# Editing a nanobody against a Methylocystis M15C peptidase

The surface this nanobody covers is made mostly of loops, with a little strand and helix, and mixes aromatic rings, prolines and methionines with charged side chains. It belongs to a Peptidase M15C domain-containing protein from Methylocystis, and the sequence shown may be just one domain. Every structure and binding effect described here is a computational prediction, not a measurement.

Target: MQWPNEHKAGELIAFYGDPVLHSSINPKWEHDNIVDLNPPYAMRYSWGPPVTRLRFHRKCRDAFGEALLVIKKLYGTQADIEAHRLHLTGGSLMVRLMRGSNSSWSTHSFGAALDIDPEHNPFRRKWRPGFIPIEAAHAFEACGLVWRGANGDVDPMHFQAVAR

Starting nanobody: QVQLVESGGGLVQAGGSLRLSCAASGSTSGIFGMGWYRQAPGKERELVAAIMIFVDDTYYADSVKGRFTISRDNAKNTVYLQMNSLKPEDTAVYYCAAYERYRATPYWGQGTQVTVSS

The predicted pose of the binder on its target:
Amino acid sequence: MQWPNEHKAGELIAFYGDPVLHSSINPKWEHDNIVDLNPPYAMRYSWGPPVTRLRFHRKCRDAFGEALLVIKKLYGTQADIEAHRLHLTGGSLMVRLMRGSNSSWSTHSFGAALDIDPEHNPFRRKWRPGFIPIEAAHAFEACGLVWRGANGDVDPMHFQAVAR
Amino acid sequence: QVQLVESGGGLVQAGGSLRLSCAASGSTSGIFGMGWYRQAPGKERELVAAIMIFVDDTYYADSVKGRFTISRDNAKNTVYLQMNSLKPEDTAVYYCAAYERYRATPYWGQGTQVTVSS
């Protein structure tokens, strides 16, 4: 599946719908488009609470589900997944402007992004050994997702169903 | 920058109730989770209750489930912890925490003491 391009005006809204009403989540859009993902292994928010469900746009939920299932198969046990911090998330659906923008909504606002292990994959840093294992990042890419740590990019926690 | 201010702690007899408040101020638009942690002397800080704003879901530690209720006032950027049926084991410093996507660690409040006497 080809994702909308975030650099081409209107493509995200045309594909995912408009998630914002009066600077907050649009309730009708949320009801019509947002679905649950039950993770295939135990996950928790990096700041503590367990994940009972993740929320995504219906058009991309299955791609993220497949990526997490590939992670589970690649690492085998919950203990090995946790040893690589692949159980930690910064979240998925999040209605907000991109940092440093007055007008561009974050790909999280469309339910089209997932952050993994933000503490060890900090924003504005290029990927290096000790960040997310490269094999895990490639598992997301193999499911058609875009990794914002690829090719020297500077958001290594971030995976999205949005093309660049 | 986000600042968190806790209030509502104090001394209470076992079986009593307290309501903690945590007011968030500053650049709060990026906060997607808030919660309460507690730390008793000589123990590690533990998550007690949390609210995940965009998932519309709550979490409670097993030790407080059914006795504590977390809630959020959408208009005031404030979360509350209603603590009922308090036990001496609930004695701790209670910390409010707020999580923002671009931070590696949460924002922390200064803490408020809760002491439950027999």

Numbering runs sequentially along each chain and follows no antibody scheme. All edits are to the binder. Each variant is built on and compared with the current lead, initially the starting nanobody.

## 1. V55→L + Y59→S + E100→Y

In what direction, if any, would V55→L + Y59→S + E100→Y move predicted binding? Sharply downward.

In the lead's CDR2, V55 rests against target R55 and hydrogen-bonds through its backbone to target R53, while Y59 lies on target P49 and P50. The binder's E100, in CDR3, has no steady contact. The variant has no reliable modelled pose. Losing an aromatic ring against the prolines could be costly, but the edits cannot be judged separately.

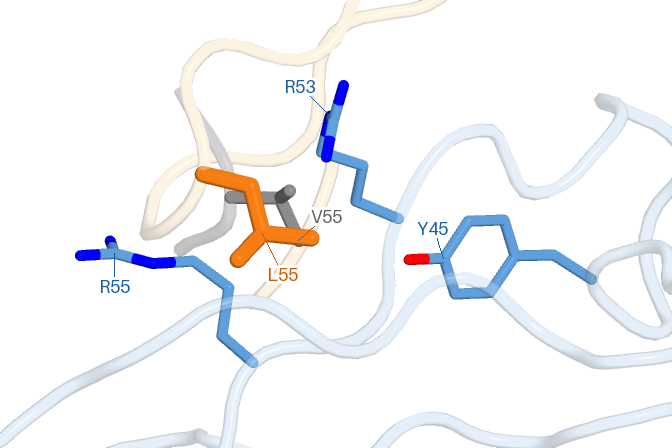
V55→L near target Y45, R53 and R55, with the old side chain gray, the new one orange and target residues blue. In every panel, a dashed line is a polar contact in that particular model; only those that persist from model to model count as bonds in the text.

## 2. A104→V

Can I order A104→V without worrying about losing binding? No, predicted binding drops.

The binder's A104, in CDR3, sits against target E119. With valine, the complex cannot be modelled confidently. A branched, greasy side chain may fit poorly beside that carboxylate.

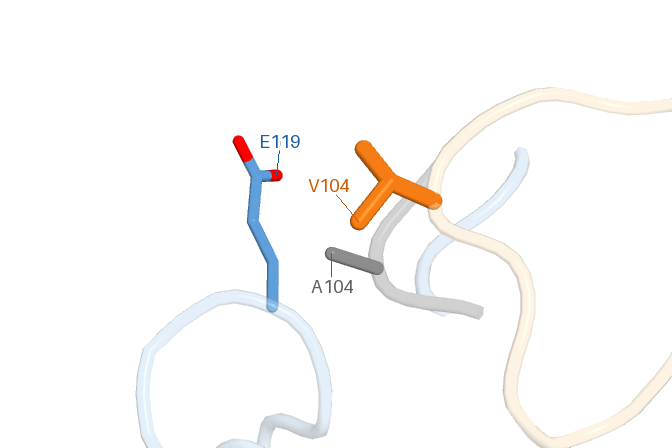
A104→V beside target E119.

## 3. F32→I + I51→L + Y59→M

What's the binding outcome of F32→I + I51→L + Y59→M? A predicted reduction.

The lead's F32, in CDR1, touches target G90 and M94, its I51 grazes target W47, and its Y59 covers the proline pair. The variant's placement is uncertain, so no single edit can be blamed, though the ring at binder position 59 is again missing.

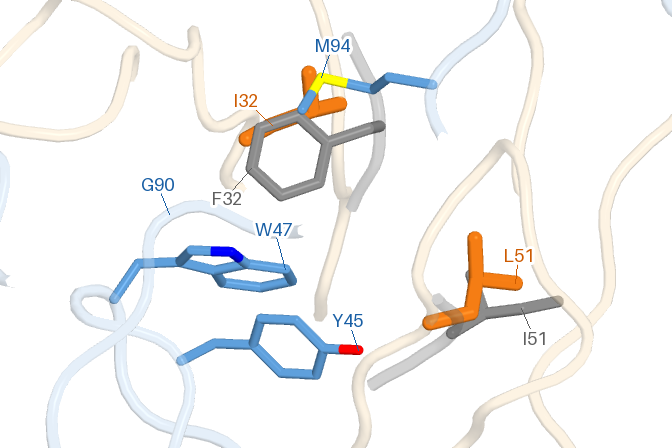
F32→I and I51→L with target Y45, W47, G90 and M94.

## 4. G33→S + F54→Y + V55→I

Which way, if at all, would G33→S + F54→Y + V55→I shift binding? Far downward, by prediction.

The binder's G33, in CDR1, just brushes target W47. Its F54, in CDR2, nestles against target M94 and V95 and makes a backbone hydrogen bond to target R55, the residue that binder V55 leans on. Each edit adds bulk, but without a trustworthy pose it is unclear which does the harm.

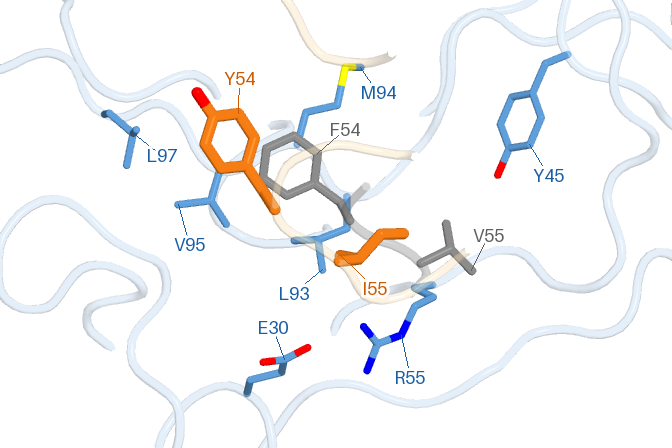
F54→Y and V55→I among target Y45, R55, L93, M94 and V95.

## 5. G30→N

Can I order G30→N and count on keeping binding? No, binding is expected to fall.

The binder's G30, in CDR1, has no lasting contact and the variant has no dependable pose, so contacts do not explain this. The loop may need a backbone shape that glycine adopts most easily.

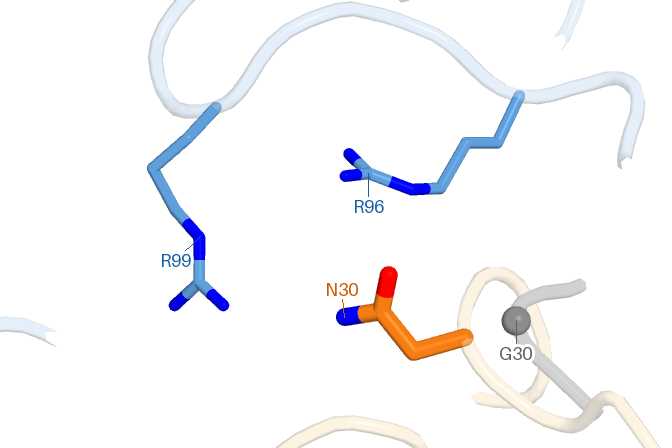
G30→N with target R96 and R99.

## 6. M52→E

What does M52→E do to binding? It brings a large predicted reduction.

The binder's M52, in CDR2, fits against target Y45 and P49. With glutamate, no convincing pose emerges. A likely reason is that a carboxylate gives up water on this largely nonpolar patch and finds no opposite charge in return.

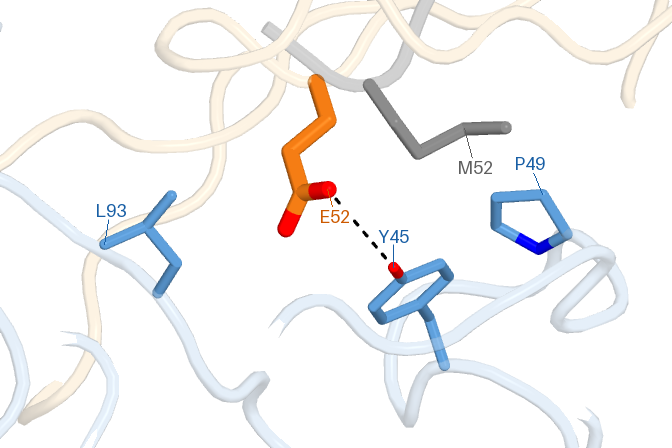
M52→E near target Y45, P49 and L93.

## 7. F32→N

In what direction, if any, would F32→N move predicted binding? Upward.

The binder's phenylalanine only presses against target G90 and M94. Asparagine keeps the M94 contact and hydrogen-bonds to the backbone of G90. Glycine leaves its backbone accessible, which probably suits a small amide better than a ring. This variant becomes the lead.

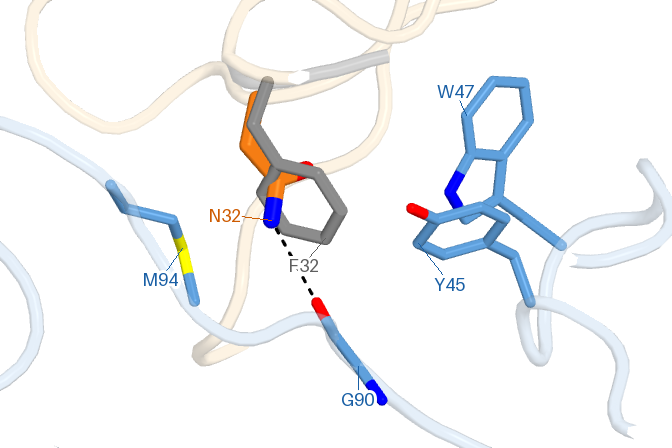
F32→N with target Y45, W47, G90 and M94.

## 8. G30→I + A50→I + A104→I

Can I order G30→I + A50→I + A104→I without risking binding? No, predicted binding drops steeply.

In the lead, G30 has no steady partner, A50 in CDR2 lies against target W47, and A104 meets target E119. Isoleucine may crowd these sites, though the variant's pose is too uncertain to tell. Edits at positions 30 and 104 have already fared poorly alone, so position 50 need not be responsible.

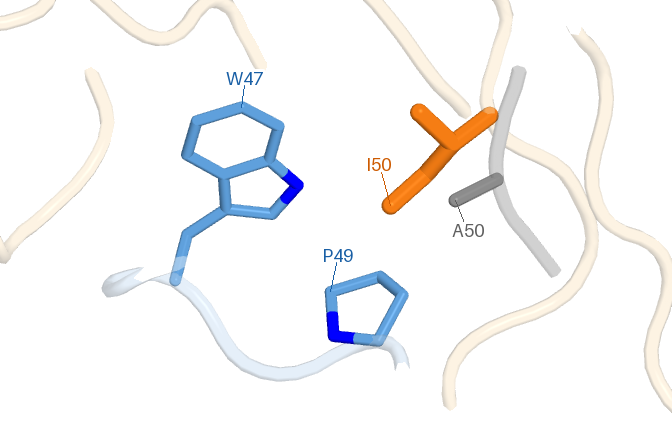
A50→I next to target W47 and P49.

## 9. R101→N

What's the binding outcome of R101→N? A predicted improvement.

The binder's R101, in CDR3, looks well connected. It forms salt bridges with target D115 and D155, hydrogen-bonds to target H108 and H158, and touches target M94 and M157. However, it also brings its positive charge close to target R96.

Asparagine gives up the salt bridges, hydrogen-bonds to both R96 and D115, and sits against target G90 and M94. A neutral amide can donate and accept hydrogen bonds, so it plausibly serves both charges while relieving the repulsion. The edit joins N32 in the lead.

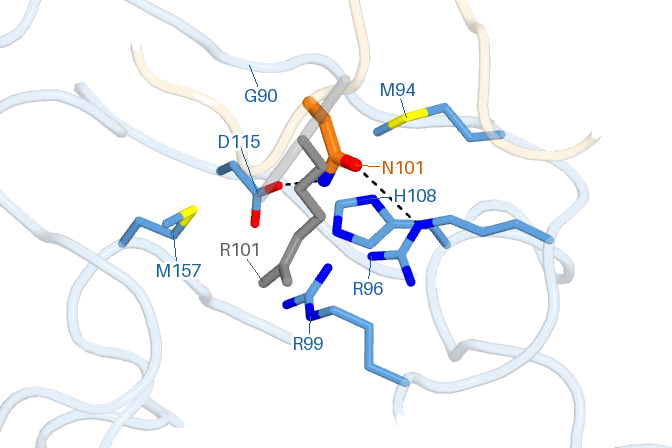
R101→N among target G90, M94, R96, H108 and D115.

## 10. G33→L

Which way, if any, would G33→L push binding? Strongly downward, according to the prediction.

The binder's G33 is only just in contact with target W47, and leucine leaves the complex without a reliable pose. There may be no room for a side chain here, which would also fit variant 4, with its serine.

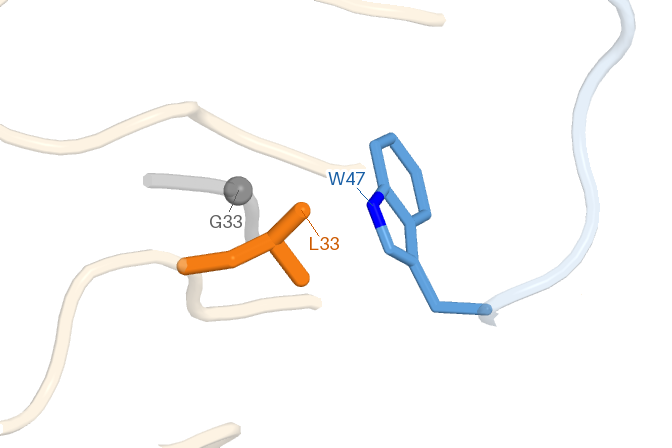
G33→L beside target W47.

## 11. M52→F

Can I order M52→F without worrying about binding? No, a large drop is predicted.

Phenylalanine touches the same target residues as the binder's methionine: Y45, W47 and P49. Nearby, though, binder F54 loses its backbone hydrogen bond to target R55. The rigid ring may nudge CDR2 out of position, suggesting that this site needs the right shape as well as nonpolar character.

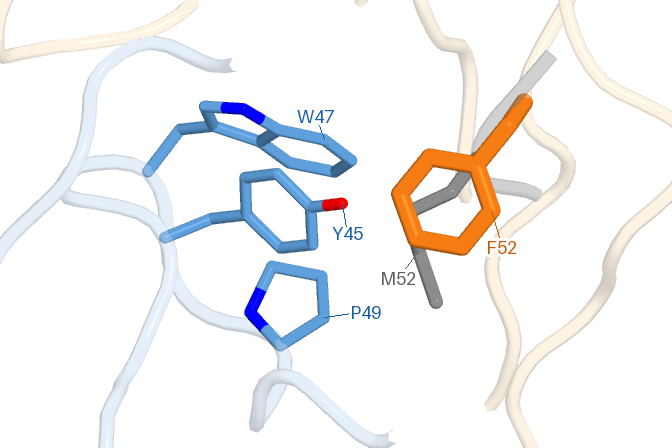
M52→F against target Y45, W47 and P49.

## 12. P106→L

How does binding fare with P106→L? It is predicted to improve.

The binder's P106, in CDR3, has no steady contact, whereas leucine reaches target W47. Elsewhere, binder A50 gains contact with target P49, binder N101 trades packing against target G90 for a hydrogen bond to its backbone, and binder A104 leaves target E119. Covering more of the tryptophan probably helps, and removing proline may let the loop settle. L106 is carried forward.

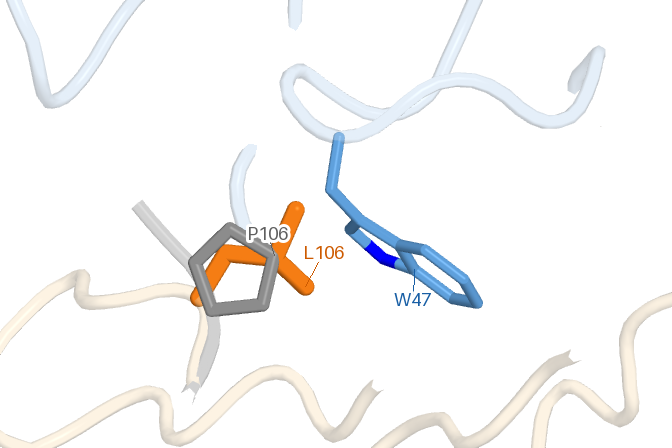
P106→L near target W47.

## 13. M52→L

In what direction, if any, would M52→L move predicted binding? In neither; it stays about level.

Leucine keeps methionine's contacts with target Y45, W47 and P49, although binder Y99 slips off target G90. A nonpolar chain of similar size seems to serve where glutamate and phenylalanine do not. The current lead retains M52.

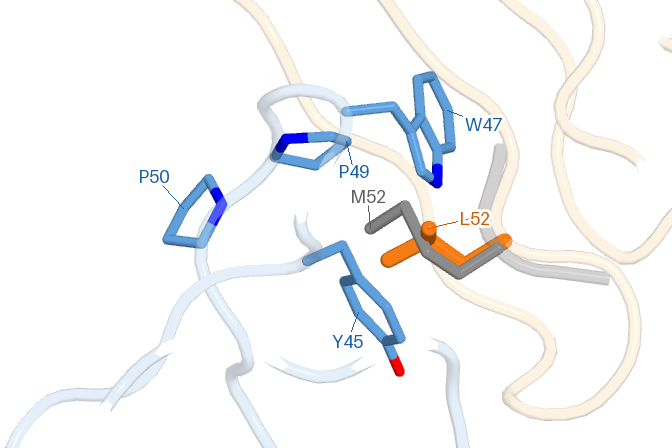
M52→L with target Y45, W47, P49 and P50.

## 14. F54→Y + A104→S + T105→K

Can I order F54→Y + A104→S + T105→K without fear of losing binding? Yes, binding is predicted to improve.

Binder Y54 preserves the packing against target L93, M94 and V95 and the backbone bond to target R55, and adds a hydrogen bond to the backbone of V95. In CDR3, S104 skims target P118 and M157 as alanine does, plus target R99. Binder position 105 has no steady contact before or after.

The new hydroxyl is the most visible explanation, but it is not tested alone, and F54→Y also appears in the much poorer variant 4. All three edits enter the lead.

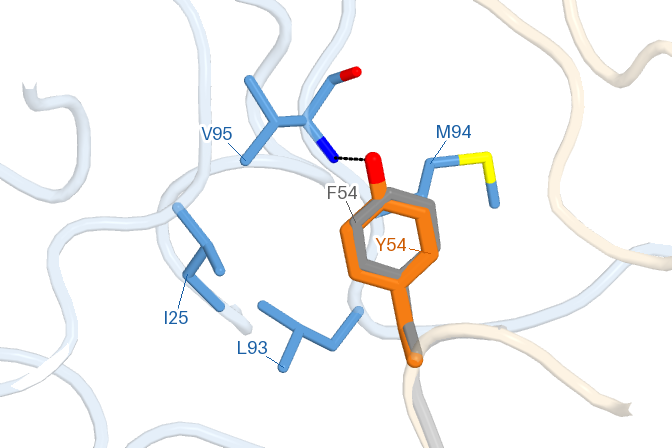
F54→Y with target I25, L93, M94 and V95.

## 15. G35→S

What's the binding outcome of G35→S? A computed reduction.

At this CDR1 position, glycine and serine both merely graze target W47. Binder M52 gains contact with that tryptophan, but binder N101 loses its hydrogen bond to the backbone of target G90. Even a small addition here may shift the neighbouring loops.

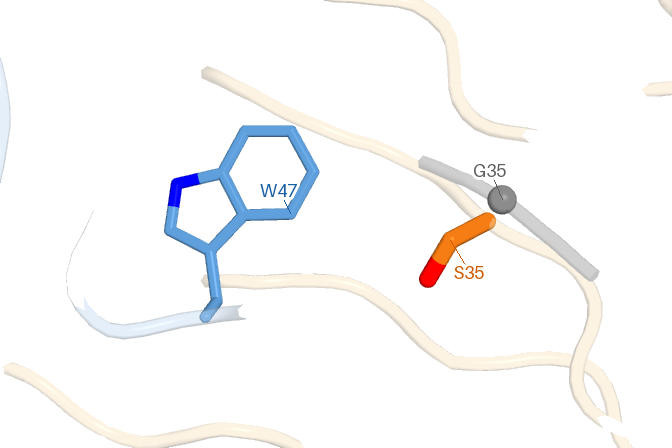
G35→S beside target W47.

## 16. Y99→Q

Where, if anywhere, would Y99→Q take predicted binding? A long way down.

The binder's Y99, in CDR3, spans target W47 and G90, while glutamine reaches only W47. Binder S104 picks up target E119, but binder N101 loses its bond to target G90, and binder N101 and Y102 both lose backbone hydrogen bonds to target R99. The ring appears to brace CDR3 for those bonds.

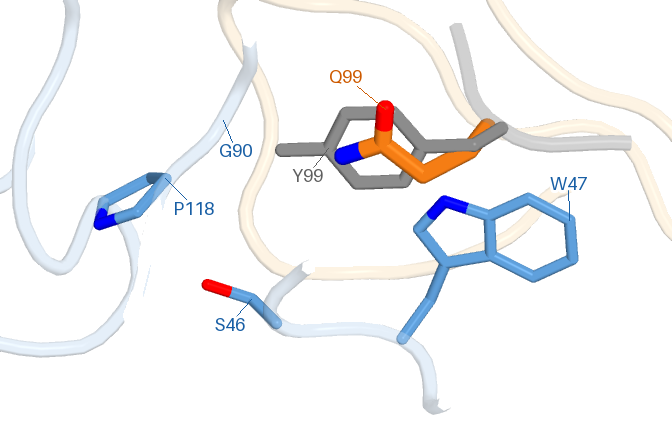
Y99→Q among target S46, W47, G90 and P118.

## 17. M52→E + V55→A + N101→M

Can I order M52→E + V55→A + N101→M and keep binding intact? No, it is expected to drop.

Binder E52 keeps target Y45 but loses P49. Binder A55 retains its backbone bond to target R53 but no longer packs against it. Binder M101 touches target G90, G91, M94 and H108, yet forfeits asparagine's hydrogen bonds to target G90, R96, R99 and D115. New contacts between binder D57 and target T52, and between binder Y99 and target S46, apparently do not compensate. Glutamate is already costly alone in variant 6, so the share of the other edits is unknown.

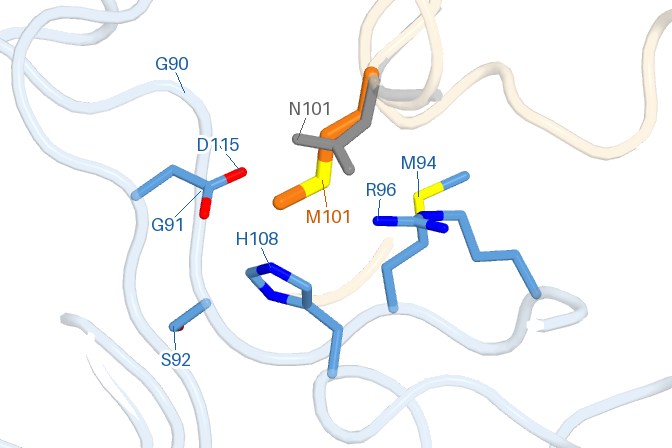
N101→M among target G90, G91, M94, R96, H108 and D115.

## The resulting design

The best design overall is variant 14, carrying F32→N + F54→Y + R101→N + A104→S + T105→K + P106→L. It is predicted to bind far better than the starting nanobody, and its interface is modelled with confidence.

Final nanobody: QVQLVESGGGLVQAGGSLRLSCAASGSTSGINGMGWYRQAPGKERELVAAIMIYVDDTYYADSVKGRFTISRDNAKNTVYLQMNSLKPEDTAVYYCAAYENYRSKLYWGQGTQVTVSS

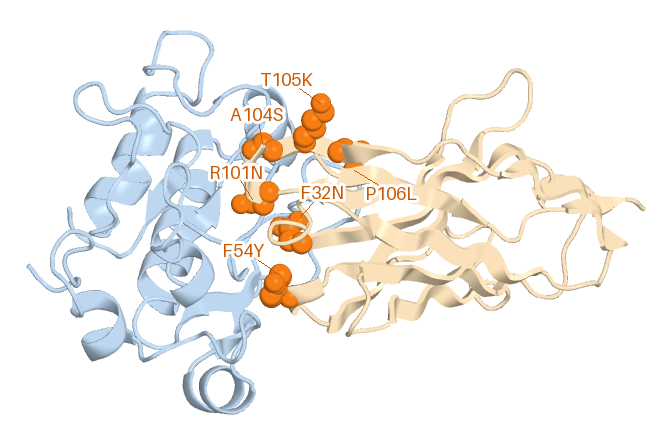
The whole final complex, with the target pale blue, the binder pale orange and the side chains that differ from the start as orange spheres.

## What this target wants from a binder

Around target Y45, W47, P49 and P50, the predictions favor closely fitted nonpolar cover: methionine or leucine at binder position 52, tyrosine at 99 and leucine at 106. Binder L47, A50 and Y59 complete that cover, and framework Y37 hydrogen-bonds to the backbone of target W47, though none of these is tested alone.

Near target G90, R96 and D115, they favor small neutral amides, with asparagine at binder positions 32 and 101. The binder's N101 and Y102 also hold target R99 through backbone hydrogen bonds. In CDR2, the best model has an aromatic ring at 54 against target L93, M94 and V95, with binder V55 and D57 bonding to target R53 and T52.

The predictions argue against glutamate or phenylalanine at binder position 52, arginine at 101, valine at 104 and loss of the ring at 99. They also favor keeping the binder's glycines at 30, 33 and 35, where every variant with a side chain fares worse, however little those glycines touch the target.